# Nanobody design review: a bacterial NIL domain-containing protein

Target, a NIL domain-containing protein from Bacteria: MAKLRMLITATAEQVKEPFLWRLGKDYNVVVNVKRANFTEDGGYAYVELEGSVEEIQRATAWLQTTGMIIEPEDRSLFPEQKPG

Starting nanobody, numbered sequentially along its chain: QVQLQESGGGLEQPGGSLRLSCATSGVDITKNDMGWYRQAPGKQRELVATFVLRNFALYADFVEGRFTISRDNAKNTVYLQMNGLRPEDTAVYYCHALEINRVLGTMREYWGQGTQVTVSS

Modelled complex:
């Protein structure tokens, strides 16, 4: 099992599609939303996918077909504190 | 025409090393997800290592830190460095490309012919 964190950035048109719901429905992954902000002008979601590497591969491939900007976690861009 | 050609397989002793290569043409390995699968006799093909989101490497649990996927963009070649080889790593290893068409919203898979890796018991 693996985890992959990513930032998903959507335009006003793209936020009309329920892509978070589709991720959880169409792929055998757990979608954990760490932070999100969406308005009618677009927005972003910072999410973690948890599942098999194959299912994460399929899910991220689909996301890339949507035209949204998908950026995998970079610790310099998304500093995190490791819980003890 | 997408072409994937694996090489670098062979016979090794337990604990040995091999470097597999996948020479590519007709696909941009910097814009598509490239990976390695393997298939042992009588078993289903299984993922070994893959790039996702073009650049982020993921590994199957059984790899246990022994293998590393990499690529040389100037040579259009993807590699799998295999260290600490075990008899259970014996399989045909396949290069895999997942080509994403962002205009059509589709994707296509391509497979190489495979290279045999044999680790003596």
């Amino acid at each position: 099992m693996a985890k992959l964190r990513m930032l998903i950035t959507a335009t006003a048109e793209q936020v009309k599609e329920p892509f978070l719901w589709r991720l959880g429905k169409d792929y055998n992954v757990v979608v954990n939303v760490k932070r999100a902000n969406f308005t009618e002008d677009g927005g972003y979601a910072y999410v973690e996918l948890e599942g098999s590497v194959e299912e994460i591969q399929r899910a991220t491939a689909w996301l890339q077909t949507t035209g949204m900007i998908i950026e995998p976690e970079d610790r310099s861009l998304f500093p995190e504190q490791k819980p003890g | 025409q997408v072409q994937l050609q694996e090489s670098g397989g062979g016979l090794e002793q337990p604990g040995g090393s091999l470097r597999l290569s996948c020479a590519t043409s007709g696909v941009d390995i910097t814009k598509n997800d490239m990976g390695w699968y393997r298939q042992a006799p009588g078993k289903q093909r299984e993922l070994v290592a893959t790039f996702v989101l073009r650049n982020f490497a993921l590994y199957a649990d059984f790899v246990e830190g022994r293998f590393t996927i990499s690529r040389d963009n100037a040579k259009n070649t993807v590699y799998l460095q295999m260290n600490g080889l075990r008899p259970e790593d014996t399989a045909v290893y396949y290069c895999h490309a997942l080509e994403i068409n962002r205009v059509l919203g589709t994707m296509r898979e391509y497979w190489g012919q495979g290279t045999q890796v044999t680790v003596s018991s």

All structures and binding changes here are computational predictions, not measurements.

## CDR3 and CDR2

With Glu109Asp in CDR3, the nanobody is expected to be a much stronger binder than the starting design. Binder Glu109 has no steady contact, whereas Asp109 forms a salt bridge with target Arg58, and binder Leu98 gains packing against target Gln57. Both acids carry the same charge, so the shorter side chain probably places it better. This variant becomes the reference.

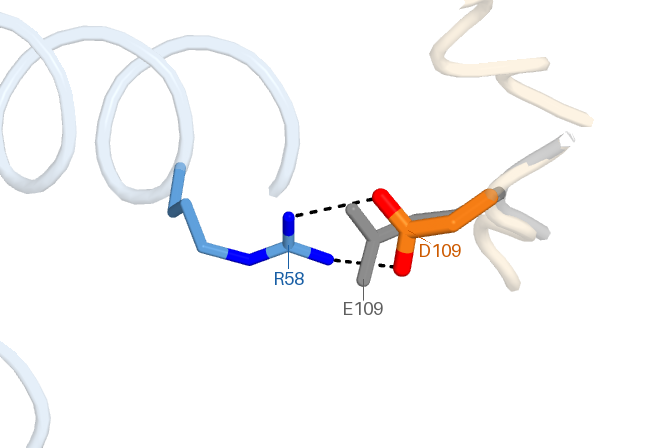
Glu109Asp beside target Arg58, with the old binder overlaid on the new pose, the old side chain gray, the new one orange and target residues blue. Here and below, any dashes link polar atoms that lie close in one sampled model; the discussion ignores those that don't recur across predictions.

Val52Phe + Leu98Trp, in CDR2 and CDR3, gives a far poorer predicted binder and is dropped. In the reference, both binder residues lie against target Gln57, and Leu98 also meets target Ala61. The variant has no reliable placement on the target. Two large rings may overcrowd this stretch of helix, though either could be responsible.

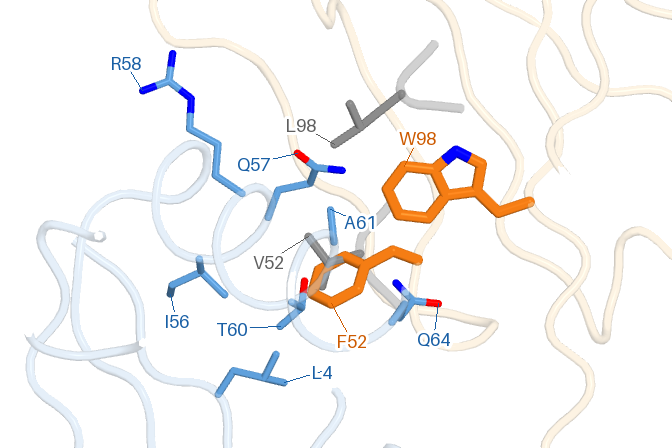
Val52Phe + Leu98Trp near target Gln57, Thr60 and Ala61.

Leu98Phe + Gly105Ala, both in CDR3, is also a large predicted loss and is discarded. Binder Phe98 keeps leucine's contacts with target Gln57 and Ala61, and binder residue 105 only grazes target Thr65 before and after. Elsewhere, binder Thr50 stops packing against target Gln57, and binder Arg54 loses a hydrogen bond to target Gln64. The rigid ring may displace its neighbors, or the loop may need glycine's flexibility.

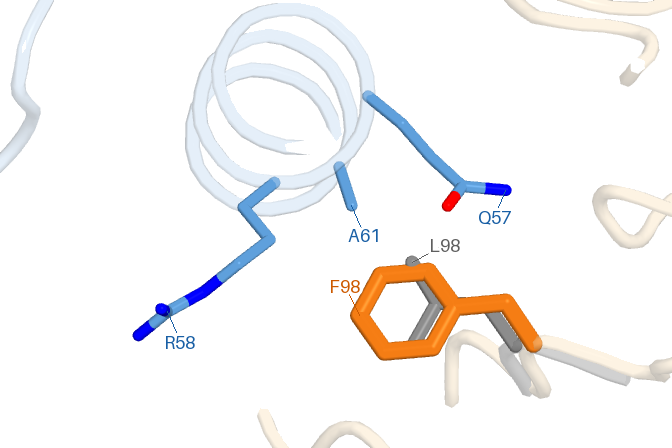
Leu98Phe with target Gln57, Arg58 and Ala61.

## CDR2 and the target's strands

In CDR2, Leu53Tyr + Asn55Ser is predicted to impair binding, so the reference stands. Binder Leu53 spans target Thr60 and Gln64 on the helix and Ile70 and Pro72 on a strand. Tyrosine gives up Thr60 but hydrogen-bonds to the Ile70 backbone, while binder residue 55 stays out of steady contact. The binder gains some packing elsewhere and loses its Arg54 hydrogen bond. Leucine may fit better between helix and strand, although the serine could contribute to the loss.

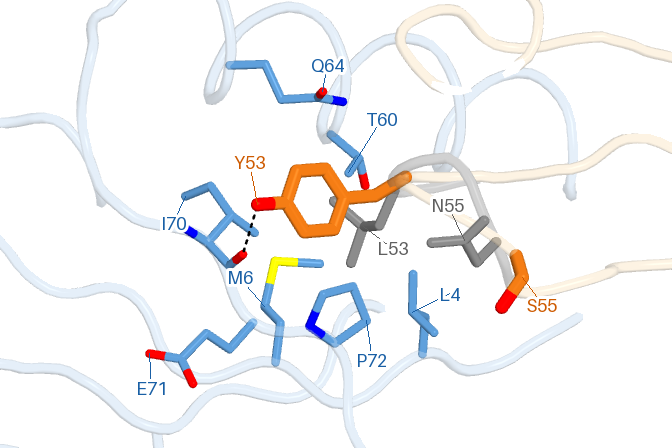
Leu53Tyr + Asn55Ser near target Thr60, Gln64, Ile70 and Pro72.

Asn55Asp + Phe56Tyr, in the same loop, is expected to help and becomes the reference. Binder Phe56 rests on target Leu4, and tyrosine extends that contact to target Pro72 and Asp74. Binder residue 55 again has no steady partner. The wider packing may matter, but it cannot be separated from the added charge. Binder Arg54 loses its hydrogen bond here too, so that bond appears dispensable.

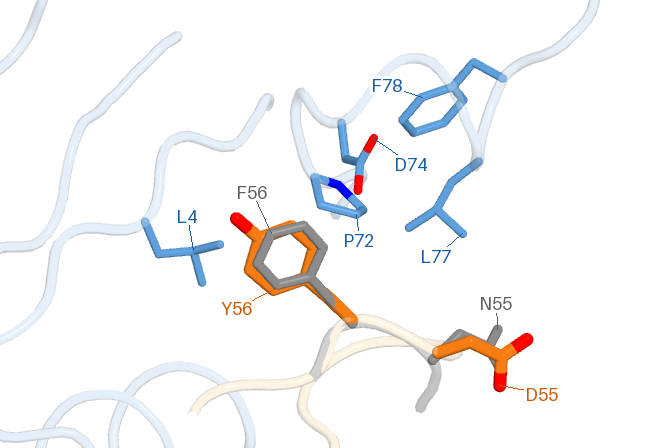
Asn55Asp + Phe56Tyr near target Leu4, Pro72 and Asp74.

## Around target Gln57 and Gln64

The CDR3 pair Arg102Asn + Thr106Phe leaves predicted binding about the same and is not kept. Binder residue 102 trades a hydrogen bond with target Gln64 for packing against target Thr65. Binder residue 106 only brushes Thr65 as either threonine or phenylalanine. This edge of the interface seems tolerant, and the ring finds little surface to cover.

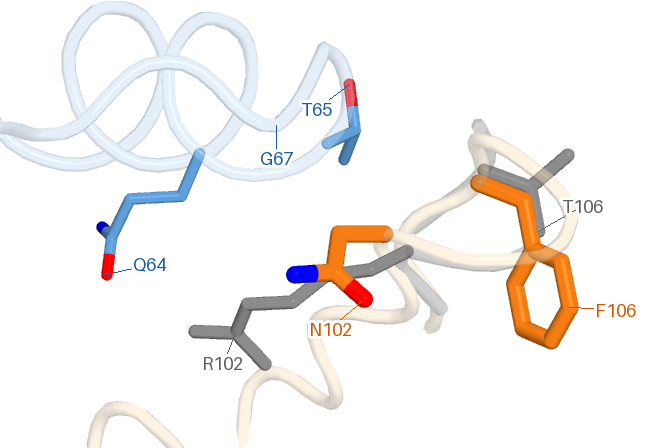
Arg102Asn + Thr106Phe near target Gln64 and Thr65.

Asp33Tyr + Thr50Arg, in CDR1 and CDR2, is expected to hurt badly and is rejected. In the reference, binder Thr50 both hydrogen-bonds to and packs against target Gln57, while binder Asp33 makes only glancing contact with target Gln57, Ala61 and Gln64. The variant yields no dependable binding geometry. Both replacements add bulk where space is probably tight, and arginine is unlikely to reproduce threonine's short-reach hydrogen bond.

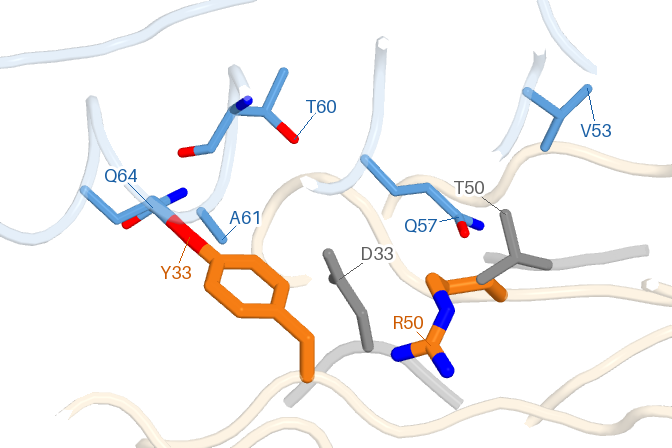
Asp33Tyr + Thr50Arg near target Gln57, Ala61 and Gln64.

Leu53Pro alone makes a much poorer predicted binder and is not carried forward. Binder Leu53 in this reference reaches target Met6, Thr60, Gln64, Ile70 and Pro72, but with proline the complex cannot be placed with confidence. Proline shortens the hydrophobic reach and constrains the CDR2 backbone, and either effect could explain the loss.

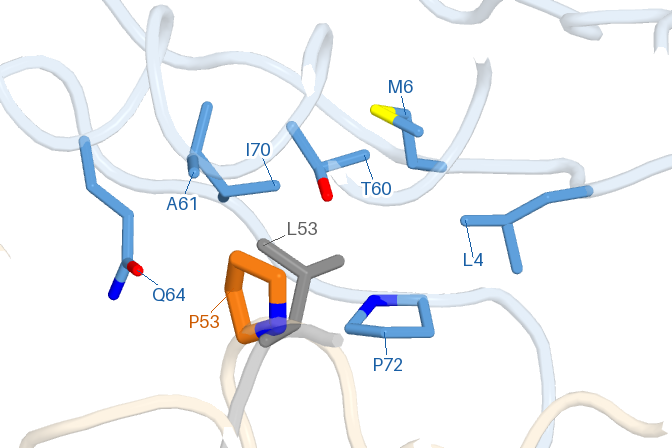
Leu53Pro among target Met6, Thr60, Gln64, Ile70 and Pro72.

For Ile100Leu + Gly105Ala in CDR3, the result is a predicted loss, and the reference is unchanged. Binder Ile100 lies across target Ala61, Gln64 and Thr65. Leucine misses Thr65, and binder Leu98 loses contact with target Ala61. Isoleucine's branching may suit the helix better. However, binder Ala105, which again only skims target Thr65, now appears in two poorer variants and may itself be costly.

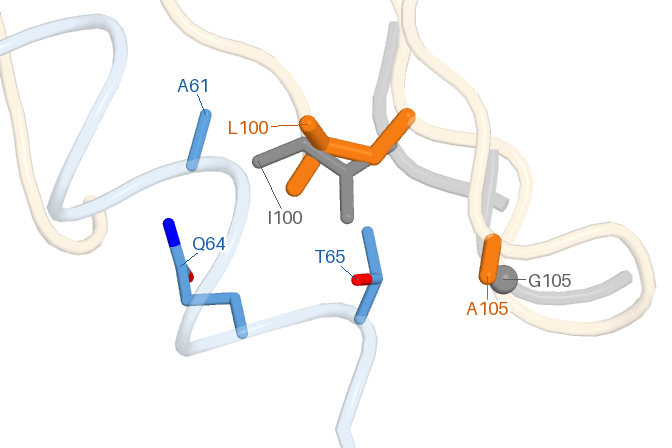
Ile100Leu + Gly105Ala along target Ala61, Gln64 and Thr65.

## CDR2 and neighboring CDR1

Asp55Gly + Tyr56Arg is expected to be a far weaker binder and is discarded. The nanobody adopts a different pose. Where binder Tyr56 covers target Leu4, Pro72 and Asp74, arginine instead hydrogen-bonds to target Thr9, lies against Ile69 and Glu71, and forms a salt bridge with Glu71. Binder residue 55 has no steady contact in either form. A charged side chain may suit the Leu4 patch poorly, or glycine may loosen the loop; the new salt bridge does not compensate.

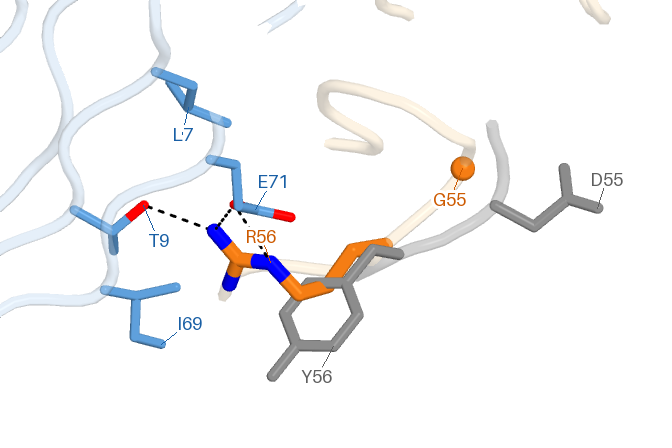
Asp55Gly + Tyr56Arg near target Thr9, Ile69 and Glu71, with the old binder overlaid on the new pose.

Tyr59Asp, at the end of CDR2, is predicted to be neutral and is not adopted. Either side chain makes only marginal contact with target Val53, which probably explains why so different a residue is tolerated. Binder Arg54 and Arg102 gain contacts with target Gln64, while binder Tyr37 stops packing against target Glu54, with no net predicted benefit.

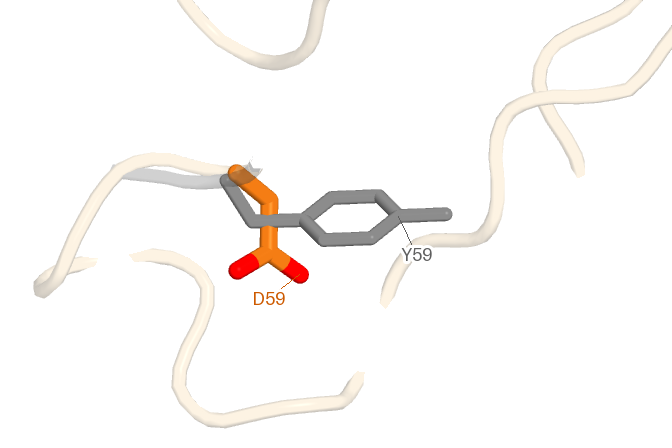
Tyr59Asp, with no target residue near enough to draw.

Thr30Ile + Tyr56Leu, in CDR1 and CDR2, is predicted to improve binding and becomes the reference. Binder residue 30 has no steady contact before or after, and binder Leu56 keeps target Leu4 but gives up Pro72 and Asp74. Binder Asp33 gains packing on target Gln57, while binder Tyr37, Leu53 and Leu58 lose contacts with target Gln57, Met6 and Ile56, respectively. These contacts do not explain the gain, and neither replacement can take the credit alone.

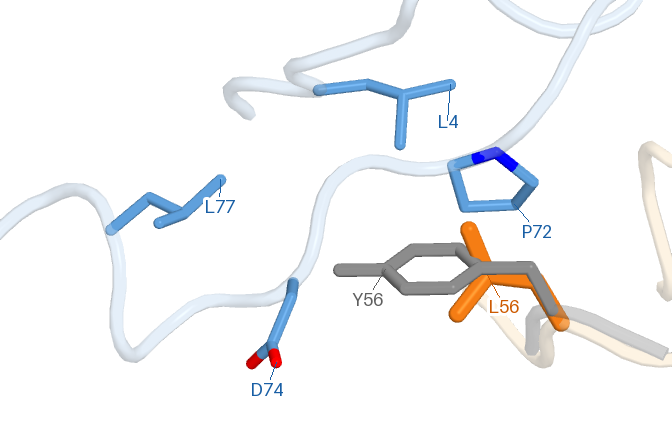
Tyr56Leu near target Leu4, Pro72 and Asp74.

With Val52Ile + Val103Ala, in CDR2 and CDR3, predicted binding hardly moves, so the reference stays. Binder Ile52 sits against target Gln57 just as valine does, and binder residue 103 has no steady partner either way. Binder Leu56 loses touch with target Leu4. The extra carbon at 52 seems to fit without adding anything useful.

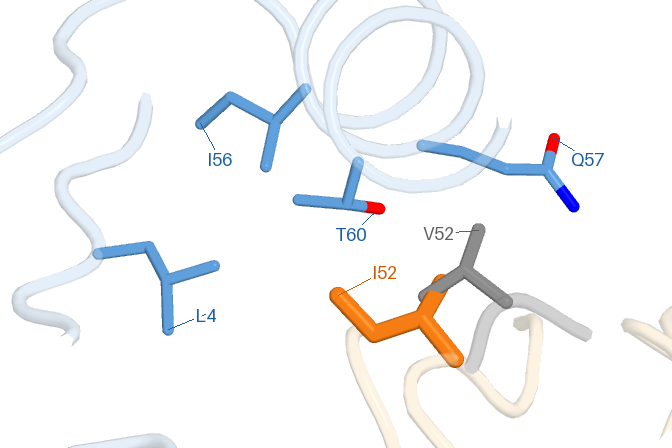
Val52Ile near target Leu4, Ile56, Gln57 and Thr60.

A large predicted loss follows Leu53Arg + Leu98Tyr, which is dropped. In the reference, binder Leu53 joins the target's helix and strand, while binder Leu98 covers target Gln57 and Ala61. No trustworthy pose emerges for the variant. A charge in the partly hydrophobic site at 53 and another ring at 98 are both plausible causes, consistent with the earlier variants at those positions.

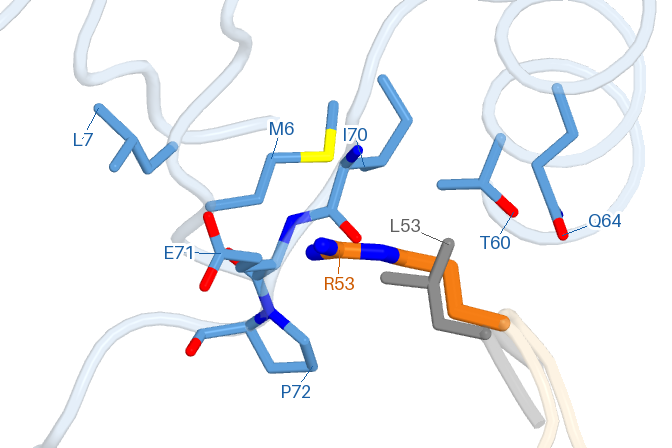
Leu53Arg near target Thr60, Gln64, Ile70 and Pro72, with the variant overlaid on the earlier design's pose.

Val52Ile + Leu56Tyr is expected neither to help nor to hurt, and is not kept. Binder residue 52 stays against target Gln57, and Tyr56 adds target Pro72 to the Leu4 contact. Tyrosine and leucine thus look similarly acceptable in this setting, which cautions against crediting the earlier gain to Leu56 alone.

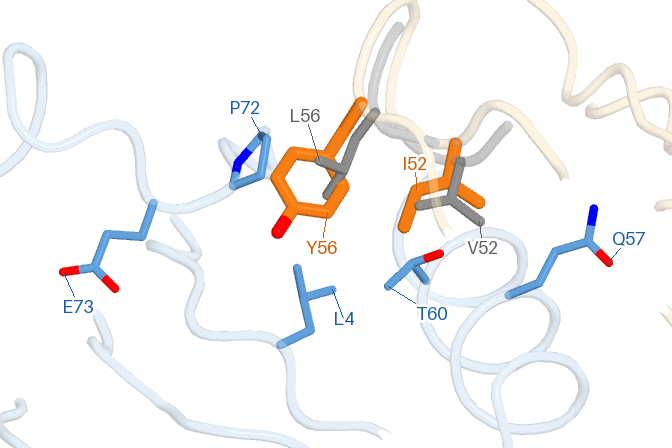
Val52Ile + Leu56Tyr near target Leu4, Gln57 and Pro72.

On its own, Val52Ile is about as good a predicted binder as the reference, which is retained. The contact with target Gln57 persists. Binder Asp55 gains a salt bridge with target Arg75, while binder Leu56 leaves target Leu4. These shifts may offset each other, or both may matter little.

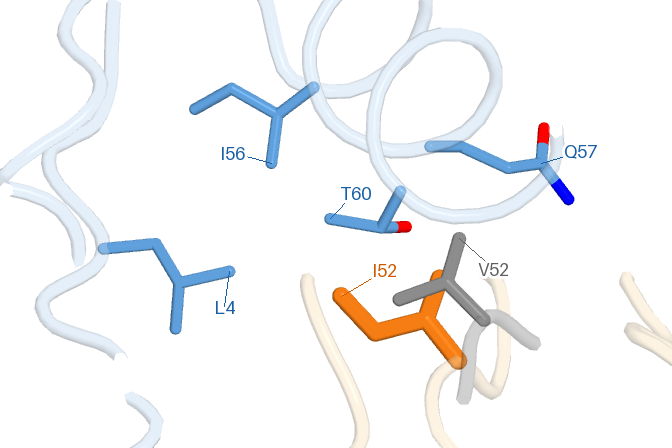
Val52Ile with target Leu4, Ile56, Gln57 and Thr60.

Lys31Thr in CDR1 brings no appreciable predicted change and is left out. Neither lysine nor threonine contacts the target steadily, so removing this positive charge probably has little bearing on the interface.

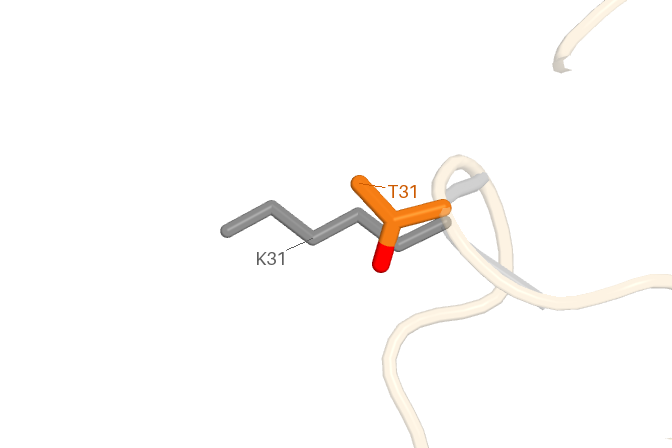
Lys31Thr, with no target residue within drawing range.

Predicted binding also stays level with Val52Ile + Ala57Pro, and the reference holds. Binder Ile52 again meets target Gln57, and binder Leu56 again loses target Leu4. Binder residue 57 has no steady contact as alanine or proline, which may be why CDR2 accepts proline here but not at 53.

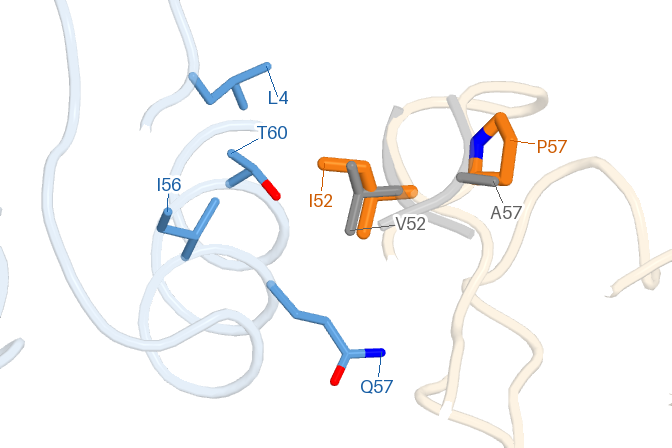
Val52Ile + Ala57Pro near target Leu4, Ile56, Gln57 and Thr60.

## The whole interface

The best design carries Thr30Ile + Asn55Asp + Phe56Leu + Glu109Asp. It has a confidently modelled interface and is expected to be a much stronger binder than the starting nanobody.

Its sequence is: QVQLQESGGGLEQPGGSLRLSCATSGVDIIKNDMGWYRQAPGKQRELVATFVLRDLALYADFVEGRFTISRDNAKNTVYLQMNGLRPEDTAVYYCHALEINRVLGTMRDYWGQGTQVTVSS

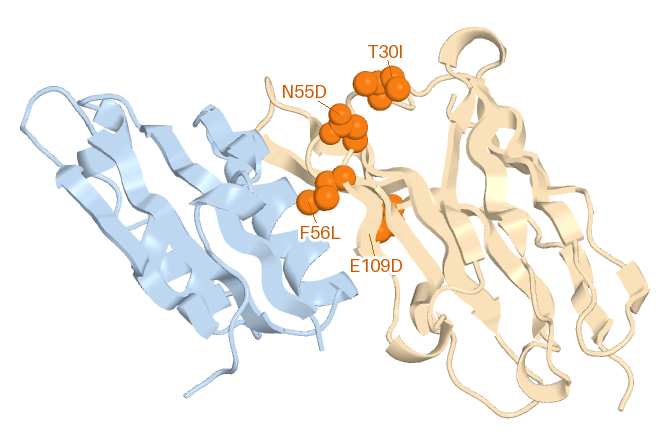
The final complex, with the target pale blue, the binder pale orange and side chains that differ from the start as orange spheres.

The predictions favor a binder that fits closely along the target helix from Val53 to Thr65. The clearest single gain is an aspartate at binder 109, paired with target Arg58. Target Gln57 is surrounded by modestly sized binder residues: Asp33, hydrogen-bonding Thr50, valine or isoleucine at 52, and Leu98. Binder Leu98, Ile100 and Met107 cover target Ala61. Framework residues Tyr37 and Leu47 meet the helix around target Glu54, and binder Asp61 hydrogen-bonds to the backbone of target Met1, though these framework positions are untested.

Toward the strands, the predictions favor leucine at binder 53, bridging target Thr60 and Gln64 to Ile70 and Pro72. Binder 56 does well with an uncharged, largely hydrophobic residue such as leucine or tyrosine near target Leu4. Ile30 and Asp55 are worth retaining, although their individual contributions are unknown. Binder positions 31, 57, 59, 102, 103 and 106 tolerate the replacements tried, without predicted gain.

The predictions argue against proline at binder 53. On the weaker evidence of paired replacements, they also disfavor aromatic rings at 98, much bulkier residues at 33, 50 or 52, tyrosine or arginine at 53, arginine at 56, and departures from Ile100 and Gly105. An added hydrogen bond or salt bridge is not enough by itself, and the better predicted binders all preserve the aliphatic packing along the helix.